Engineer: A tryptophan in a loop stands out at this site on the target, UPF0235 protein EPO31_15865 from unclassified Gammaproteobacteria. The partner is a helical minibinder of 78 residues.

Target: MSSNEDLNNKGWFRSERDTLYLSIQIQTRAGKDEIAGIRNGRLLIRIKTPPVDSKANLRLLEFLAERLHVPRSRLKIVQGEHNRYKVVAVSECGIIDPGVVLL

Starting binder: SPLSPAARAAAREKEREYQEIERTLEEKIREKREELRRALASGASSEEIRDIRYKIELYEAILAYTRERREEIRRALQ

Predicted structure:
């Protein structure tokens, strides 16, 4: 039997060529914007907005752009635009800056 | 071909950054595991317990990723 630990194989992120894909679950009406953890193989992100799709999506992308230190224009929701389970593509970004979790 | 002096210096600085991030993540994992132990012992809510576990899973995933990235940098510097 192989190891029980599978930290990076749960699909919370995937990098293809120069594009990073983040598998995300959002929670709105939070007290602050934060990367709260990993839940069921997704990056759990709490967003300080009302539960209105357009506001939540805008705030999510602004938050991620700030945390990843990339221009907002490189981020796009490619799956789940109207769903709390989303996939965000970050173009021209093949790696994660691990410091983003320490804020 | 070998890295330029500027590229080698940048790689060494990135390796030191990742080493510090690893040390900090290891400390945060220890702190969160102790927090989890106390929450279980005190009968904390299921929601509080799950939130602590979600954060531990994140830190462990990023620690593993950081270690792999740092190893890649070490190989490039040889």

How do they meet?

Analyst: The binder's second helix lies against the target strand from Ile35 to Arg39 and reaches its Trp12 and Phe13. The first helix covers the target's Pro98 and Leu102. All structures and binding effects here are model predictions, so experiments might tell a different story. Each design is compared with the baseline, the best one so far.

Engineer: The binder's Lys55, in the second helix, hydrogen-bonds to the backbone of the target's Ile35 and rests against Ala36. What does Lys55→Met do?

Analyst: Predicted affinity decreases sharply, and the binder has no reliable placement. Methionine is similarly long but lacks the amino group, so the missing hydrogen bond may be the cause.

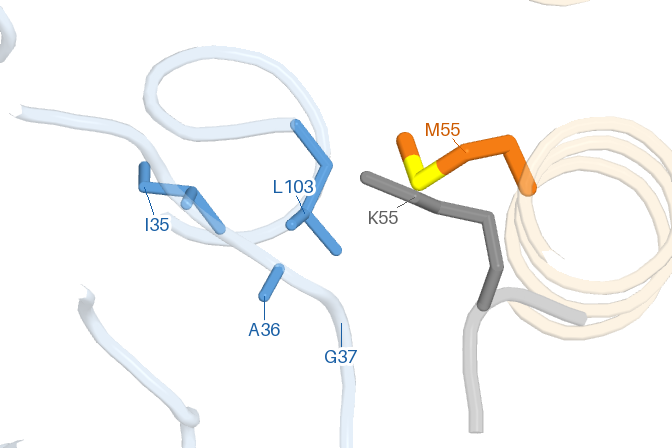
Lys55→Met, with the old side chain gray, the new one orange, and target residues Ile35, Ala36, Gly37 and Leu103 blue. These views use one predicted model apiece and draw its polar contacts as dashes; the text counts only contacts that most of the models share.

Engineer: Further along that helix, Ala64 only grazes the target's Leu7. How about Ala64→Gly?

Analyst: This design is expected to be a much weaker binder. No convincing complex emerges. With so little contact to lose, the likelier explanation is that flexible glycine destabilizes the helix.

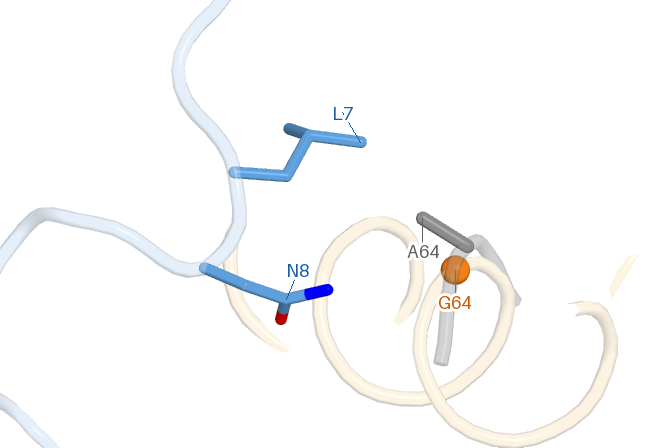
Ala64→Gly, overlaid on the baseline pose, beside target residues Leu7 and Asn8.

Engineer: Arg50, early in the second helix, has no lasting contact with the target. What happens with Arg50→Gln?

Analyst: It is expected to enhance affinity, and it becomes the baseline. Gln50 makes no lasting contact either, though the binder's Tyr65 now touches the target's Pro98. Removing a positive charge might ease the approach to the target's Arg39 and Arg46, but the contacts give no direct explanation.

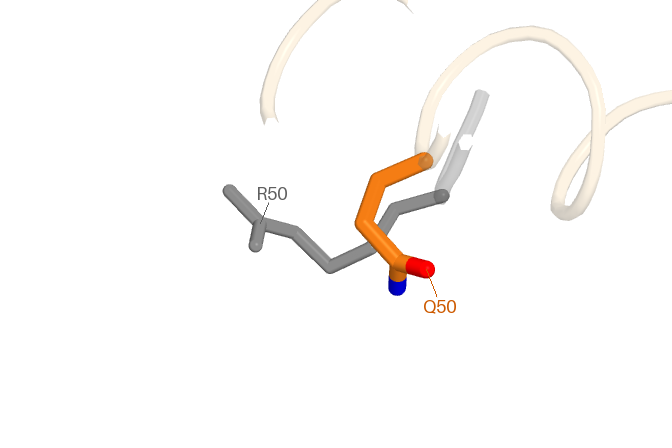
Arg50→Gln, with no target residue close enough to be drawn.

Engineer: That Tyr65 lies against the target's Phe13, Ile96 and Pro98, and hydrogen-bonds to the Ile96 backbone. And Tyr65→Lys?

Analyst: A large predicted loss follows, leaving the binding mode uncertain. A charged, flexible side chain probably suits this nonpolar patch poorly.

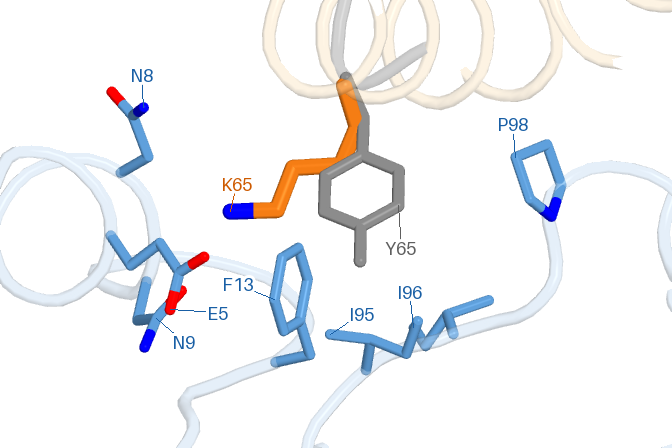
Tyr65→Lys, overlaid on the baseline pose, with target residues including Phe13, Ile96 and Pro98.

Engineer: The binder's Tyr54, in the second helix, contacts the target's Gly37, Ile38, Arg39 and Leu44. It hydrogen-bonds to Arg39 and, backbone to backbone, to Ile38. How does Tyr54→His fare?

Analyst: It is predicted to be very damaging, and the binder cannot be placed with confidence. Histidine is smaller and mostly neutral, so it may give up tyrosine's packing without offering Arg39 anything in return.

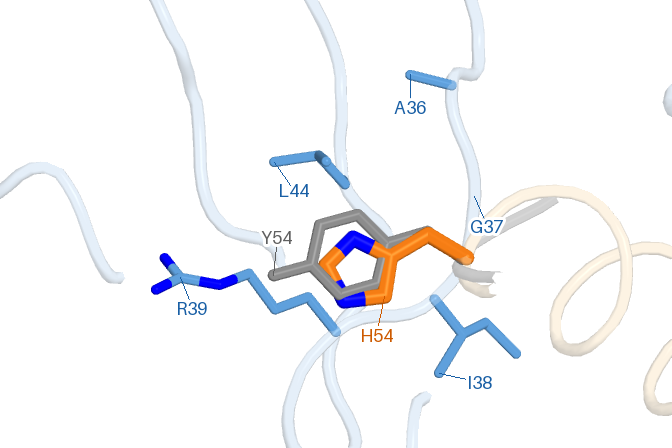
Tyr54→His, overlaid on the baseline pose, near target residues Gly37, Ile38, Arg39 and Leu44.

Engineer: On the first helix, Thr24 leans on the target's Leu102. What comes of Thr24→Met?

Analyst: It is expected to reduce affinity greatly. Met24 holds no steady contact, and the binder shifts. Its Lys28, Tyr59 and Ile62 come away from the target's Leu102, Val101 and Trp12, respectively. The longer side chain may not fit where threonine does.

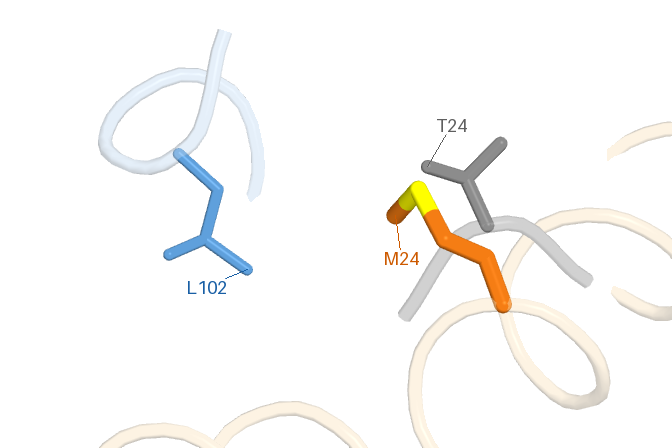
Thr24→Met beside target residue Leu102.

Engineer: Back on the second helix, Glu57 sits against the target's Ile38. What about Glu57→Asp?

Analyst: Predicted affinity decreases steeply, with no dependable bound arrangement. The charge is unchanged, which suggests that aspartate's shorter reach or its weaker tendency to form helices is responsible.

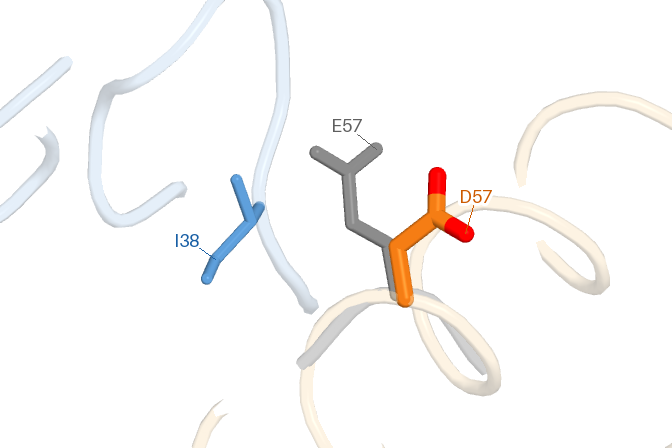
Glu57→Asp, overlaid on the baseline pose, beside target residue Ile38.

Engineer: And Glu57→Leu, at the same contact with the target's Ile38?

Analyst: That is also a large predicted loss, again without a trustworthy placement. Leucine favors helices and could pack against isoleucine, so those traits seem insufficient. The position may need glutamate's length and charge together, though its contacts don't show why.

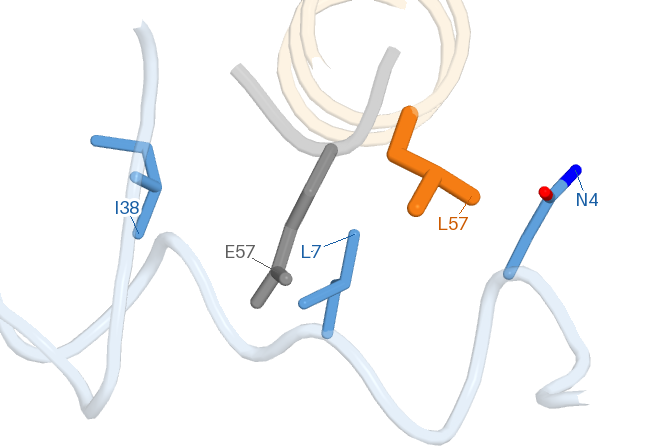
Glu57→Leu with target residues Asn4, Leu7 and Ile38.

Engineer: The baseline still has Tyr54, covering the target's Gly37, Ile38, Arg39 and Leu44. What does Tyr54→Asp do?

Analyst: This design is expected to be a stronger binder, so the baseline now carries Gln50 and Asp54. Aspartate gives up much of the ring's packing but keeps the backbone hydrogen bond to Ile38 and forms a salt bridge with Arg39. Elsewhere, the binder's Glu68 pairs with the target's Lys10, while its Tyr59 and Tyr65 leave the target's Val101 and Pro98. A negative charge beside Arg39, which histidine cannot supply, plausibly outweighs the lost packing.

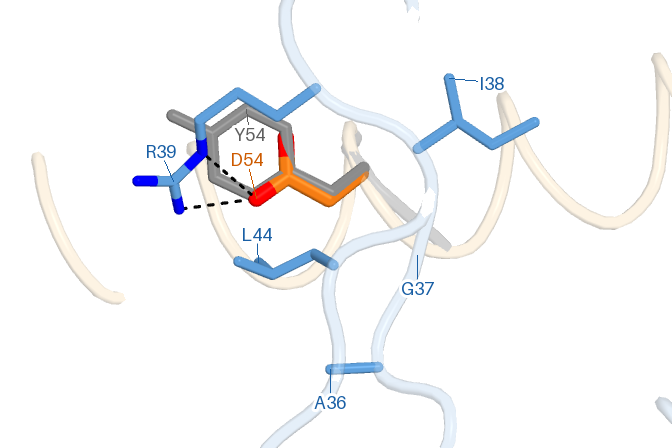
Tyr54→Asp near target residues Gly37, Ile38, Arg39 and Leu44.

Engineer: Glu68, late in the second helix, touches the target's Leu7 as well as pairing with Lys10. How does Glu68→Lys compare?

Analyst: Predicted affinity decreases. Lys68 has no stable partner, although the binder's Tyr65 regains the target's Pro98. Reversing the charge likely turns attraction to Lys10 into repulsion.

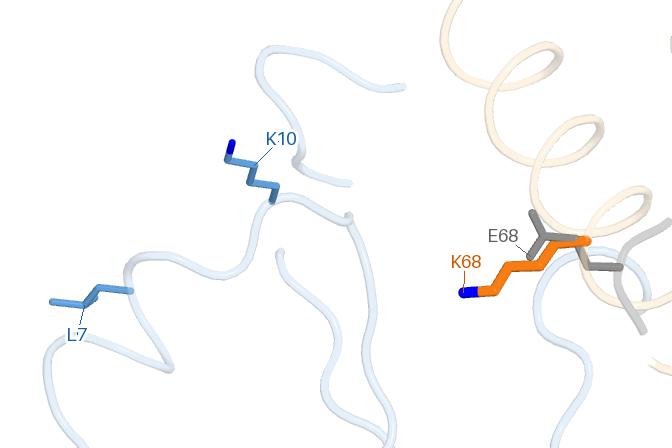
Glu68→Lys with target residues Leu7 and Lys10.

Engineer: The binder's Asp54 holds the target's Arg39 and the Ile38 backbone. What about Asp54→Gly?

Analyst: The substitution is predicted to be damaging. The backbone hydrogen bond survives, since it needs no side chain, but this position's salt bridge goes. The binder's Glu47 pairs with Arg39 instead, and its Leu58 moves from the target's Ile35 to Trp12 and Leu43. These contacts apparently fail to offset the lost aspartate and glycine's flexibility.

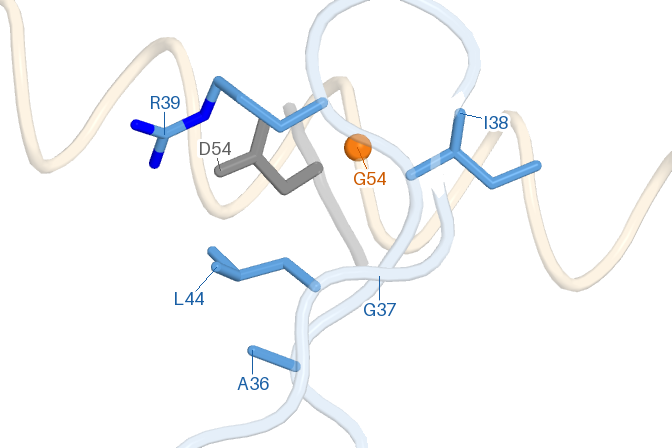
Asp54→Gly near target residues Gly37, Ile38 and Arg39.

Engineer: Ala61, midway along the second helix, just brushes the target's Trp12 and Ile38. What follows from Ala61→Tyr?

Analyst: It is expected to be a weaker binder. Tyr61 does pack against the target's Trp12, Phe13 and Ile38, but the binder moves. Its Tyr18 and Ile21 leave the target's Pro98, Tyr18 hydrogen-bonds to the target's Asp97, and its Leu58 loses the target's Ile35. The ring probably acts as a wedge, gaining local contact at the expense of the wider fit.

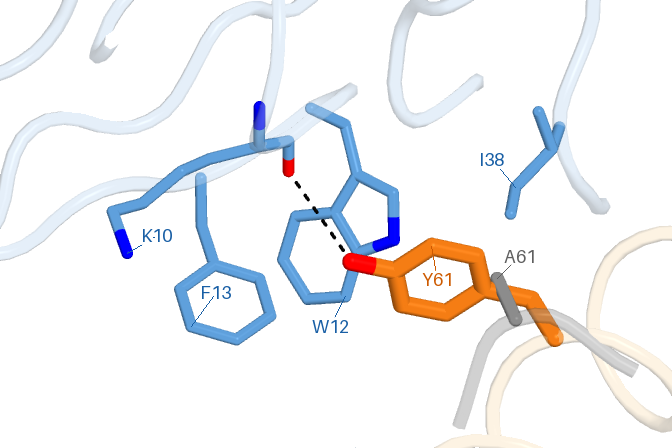
Ala61→Tyr with target residues Lys10, Trp12, Phe13 and Ile38.

Engineer: Returning to the binder's Lys55, on the target's Ala36 and Ile35 backbone, what does Lys55→His give?

Analyst: A large predicted loss. His55 still touches Ala36 but hydrogen-bonds to that residue's backbone in place of Ile35's. The binder shifts, with the same changes at its Tyr18, Ile21 and Leu58 as in the Tyr61 design. Histidine may be too short to reach lysine's partner.

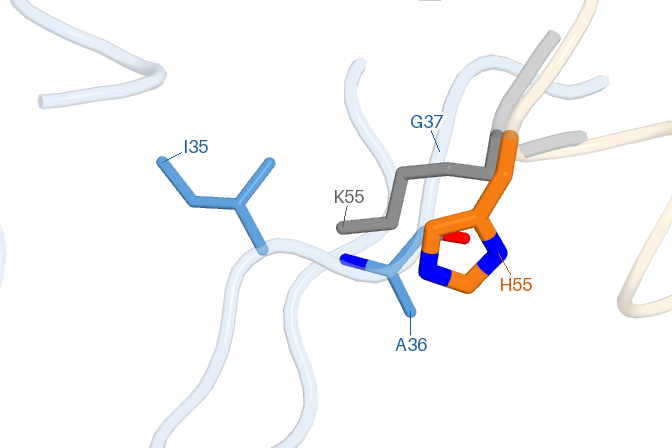
Lys55→His beside target residues Ile35, Ala36 and Gly37.

Engineer: In this baseline, Tyr65 contacts the target's Phe13 and Ile96, with its hydrogen bond to the Ile96 backbone. And Tyr65→Leu?

Analyst: It is predicted to be tolerated, with little change, and the baseline stays. Leu65 sits against the target's Phe13 and Pro98 without the hydrogen bond. The binder's Ile21 and Thr66 lose Pro98, and its Ile62 loses the target's Trp12. Nonpolar cover for Phe13 appears to matter more than the hydroxyl.

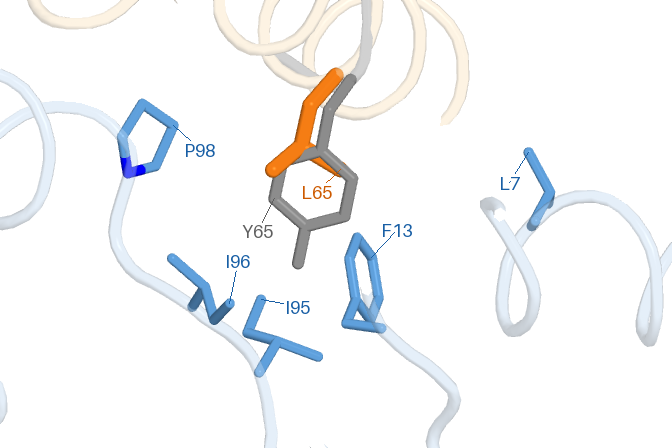
Tyr65→Leu with target residues including Phe13, Ile96 and Pro98.

Engineer: What about Tyr65→Trp, at that same spot on the target's Phe13 and Ile96?

Analyst: Predicted affinity is about unchanged, so tyrosine remains. Trp65 spreads across the target's Leu7, Lys10, Phe13, Asp97 and Pro98 and hydrogen-bonds to the Leu7 backbone. The binder's Tyr18 and Tyr59 pick up the target's Asp97 and Leu103, but its Tyr18 and Ile21 lose Pro98, and its Leu58 loses the target's Ile35. The gains and losses may cancel.

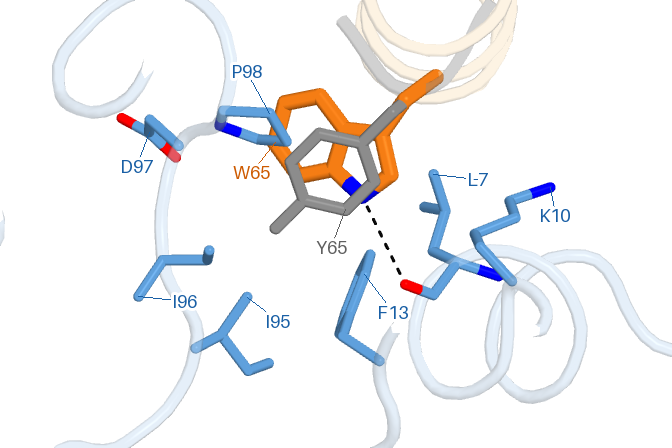
Tyr65→Trp with target residues including Leu7, Lys10, Phe13, Asp97 and Pro98.

Engineer: How does Lys55→Trp fare, replacing the lysine that meets the target's Ile35 and Ala36?

Analyst: It is expected to reduce affinity severely, and no clear binding mode remains. The bulky, rigid ring probably cannot reproduce lysine's bond to the Ile35 backbone, a shortcoming it would share with methionine and histidine.

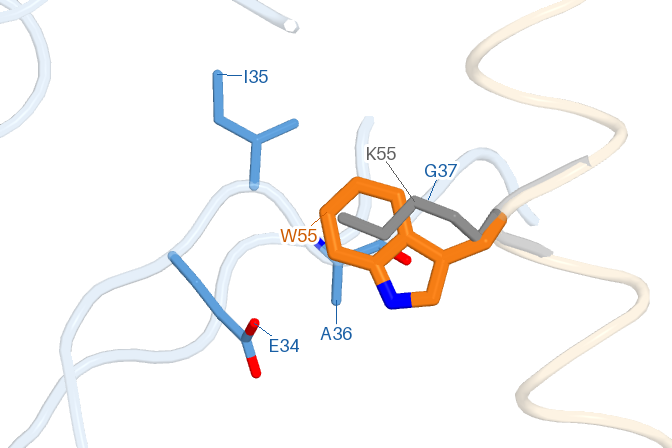
Lys55→Trp, overlaid on the baseline pose, near target residues Glu34, Ile35, Ala36 and Gly37.

Engineer: Near the end of the second helix, Glu72 rests on the target's Leu7. What does Glu72→Arg do?

Analyst: It is predicted to be roughly neutral and is not carried forward. Arg72 still touches Leu7, and the binder's Tyr65 gains the target's Pro98. Either side chain can offer leucine its carbon stem, so charge seems unimportant here.

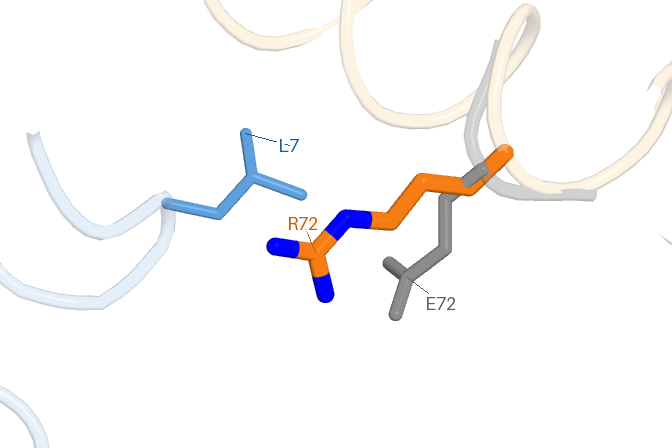
Glu72→Arg beside target residue Leu7.

Engineer: Which design is best overall?

Analyst: The one carrying Arg50→Gln and Tyr54→Asp. It is expected to be a much stronger binder than the starting design, and its interface is predicted with confidence.

Final binder: SPLSPAARAAAREKEREYQEIERTLEEKIREKREELRRALASGASSEEIQDIRDKIELYEAILAYTRERREEIRRALQ

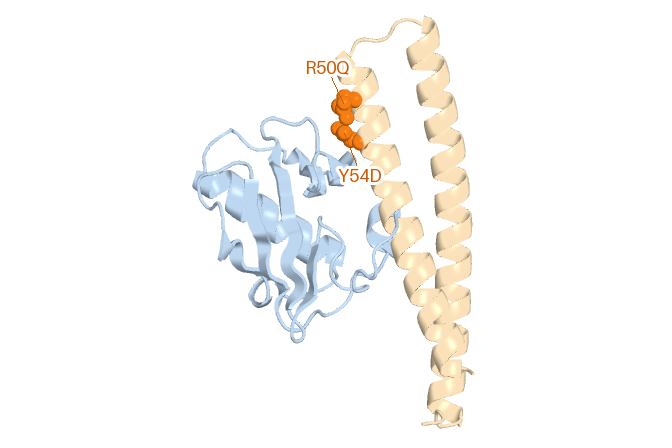
The final complex, with the target pale blue, the binder pale orange, and the binder's Gln50 and Asp54 side chains as orange spheres.

Engineer: So what does this target want from a binder?

Analyst: The predictions favor a helix with well-placed charged side chains along the target strand. That means Asp54 for the target's Arg39, Lys55 for its Ile35 backbone and Glu57 against its Ile38. Further on, they favor an acid at binder position 68 for the target's Lys10. Position 65 suits a sizable nonpolar or aromatic residue over the target's Phe13, and glutamine is preferred to arginine at position 50.

The modelled interface also includes the binder's Asp51, paired with the target's Arg39 and Arg46. The binder's Leu58 and Ile62 cover the strand and the target's Trp12, while its Tyr18, Ile21 and Leu25 cover the target's Pro98 and Leu102, though no substitution probes these positions.

The predictions argue against glycine in the second helix, lysine at 65 or 68, replacing Lys55 or Glu57, and extra bulk at 24 or 61, where a larger side chain can move the whole binder off its other contacts.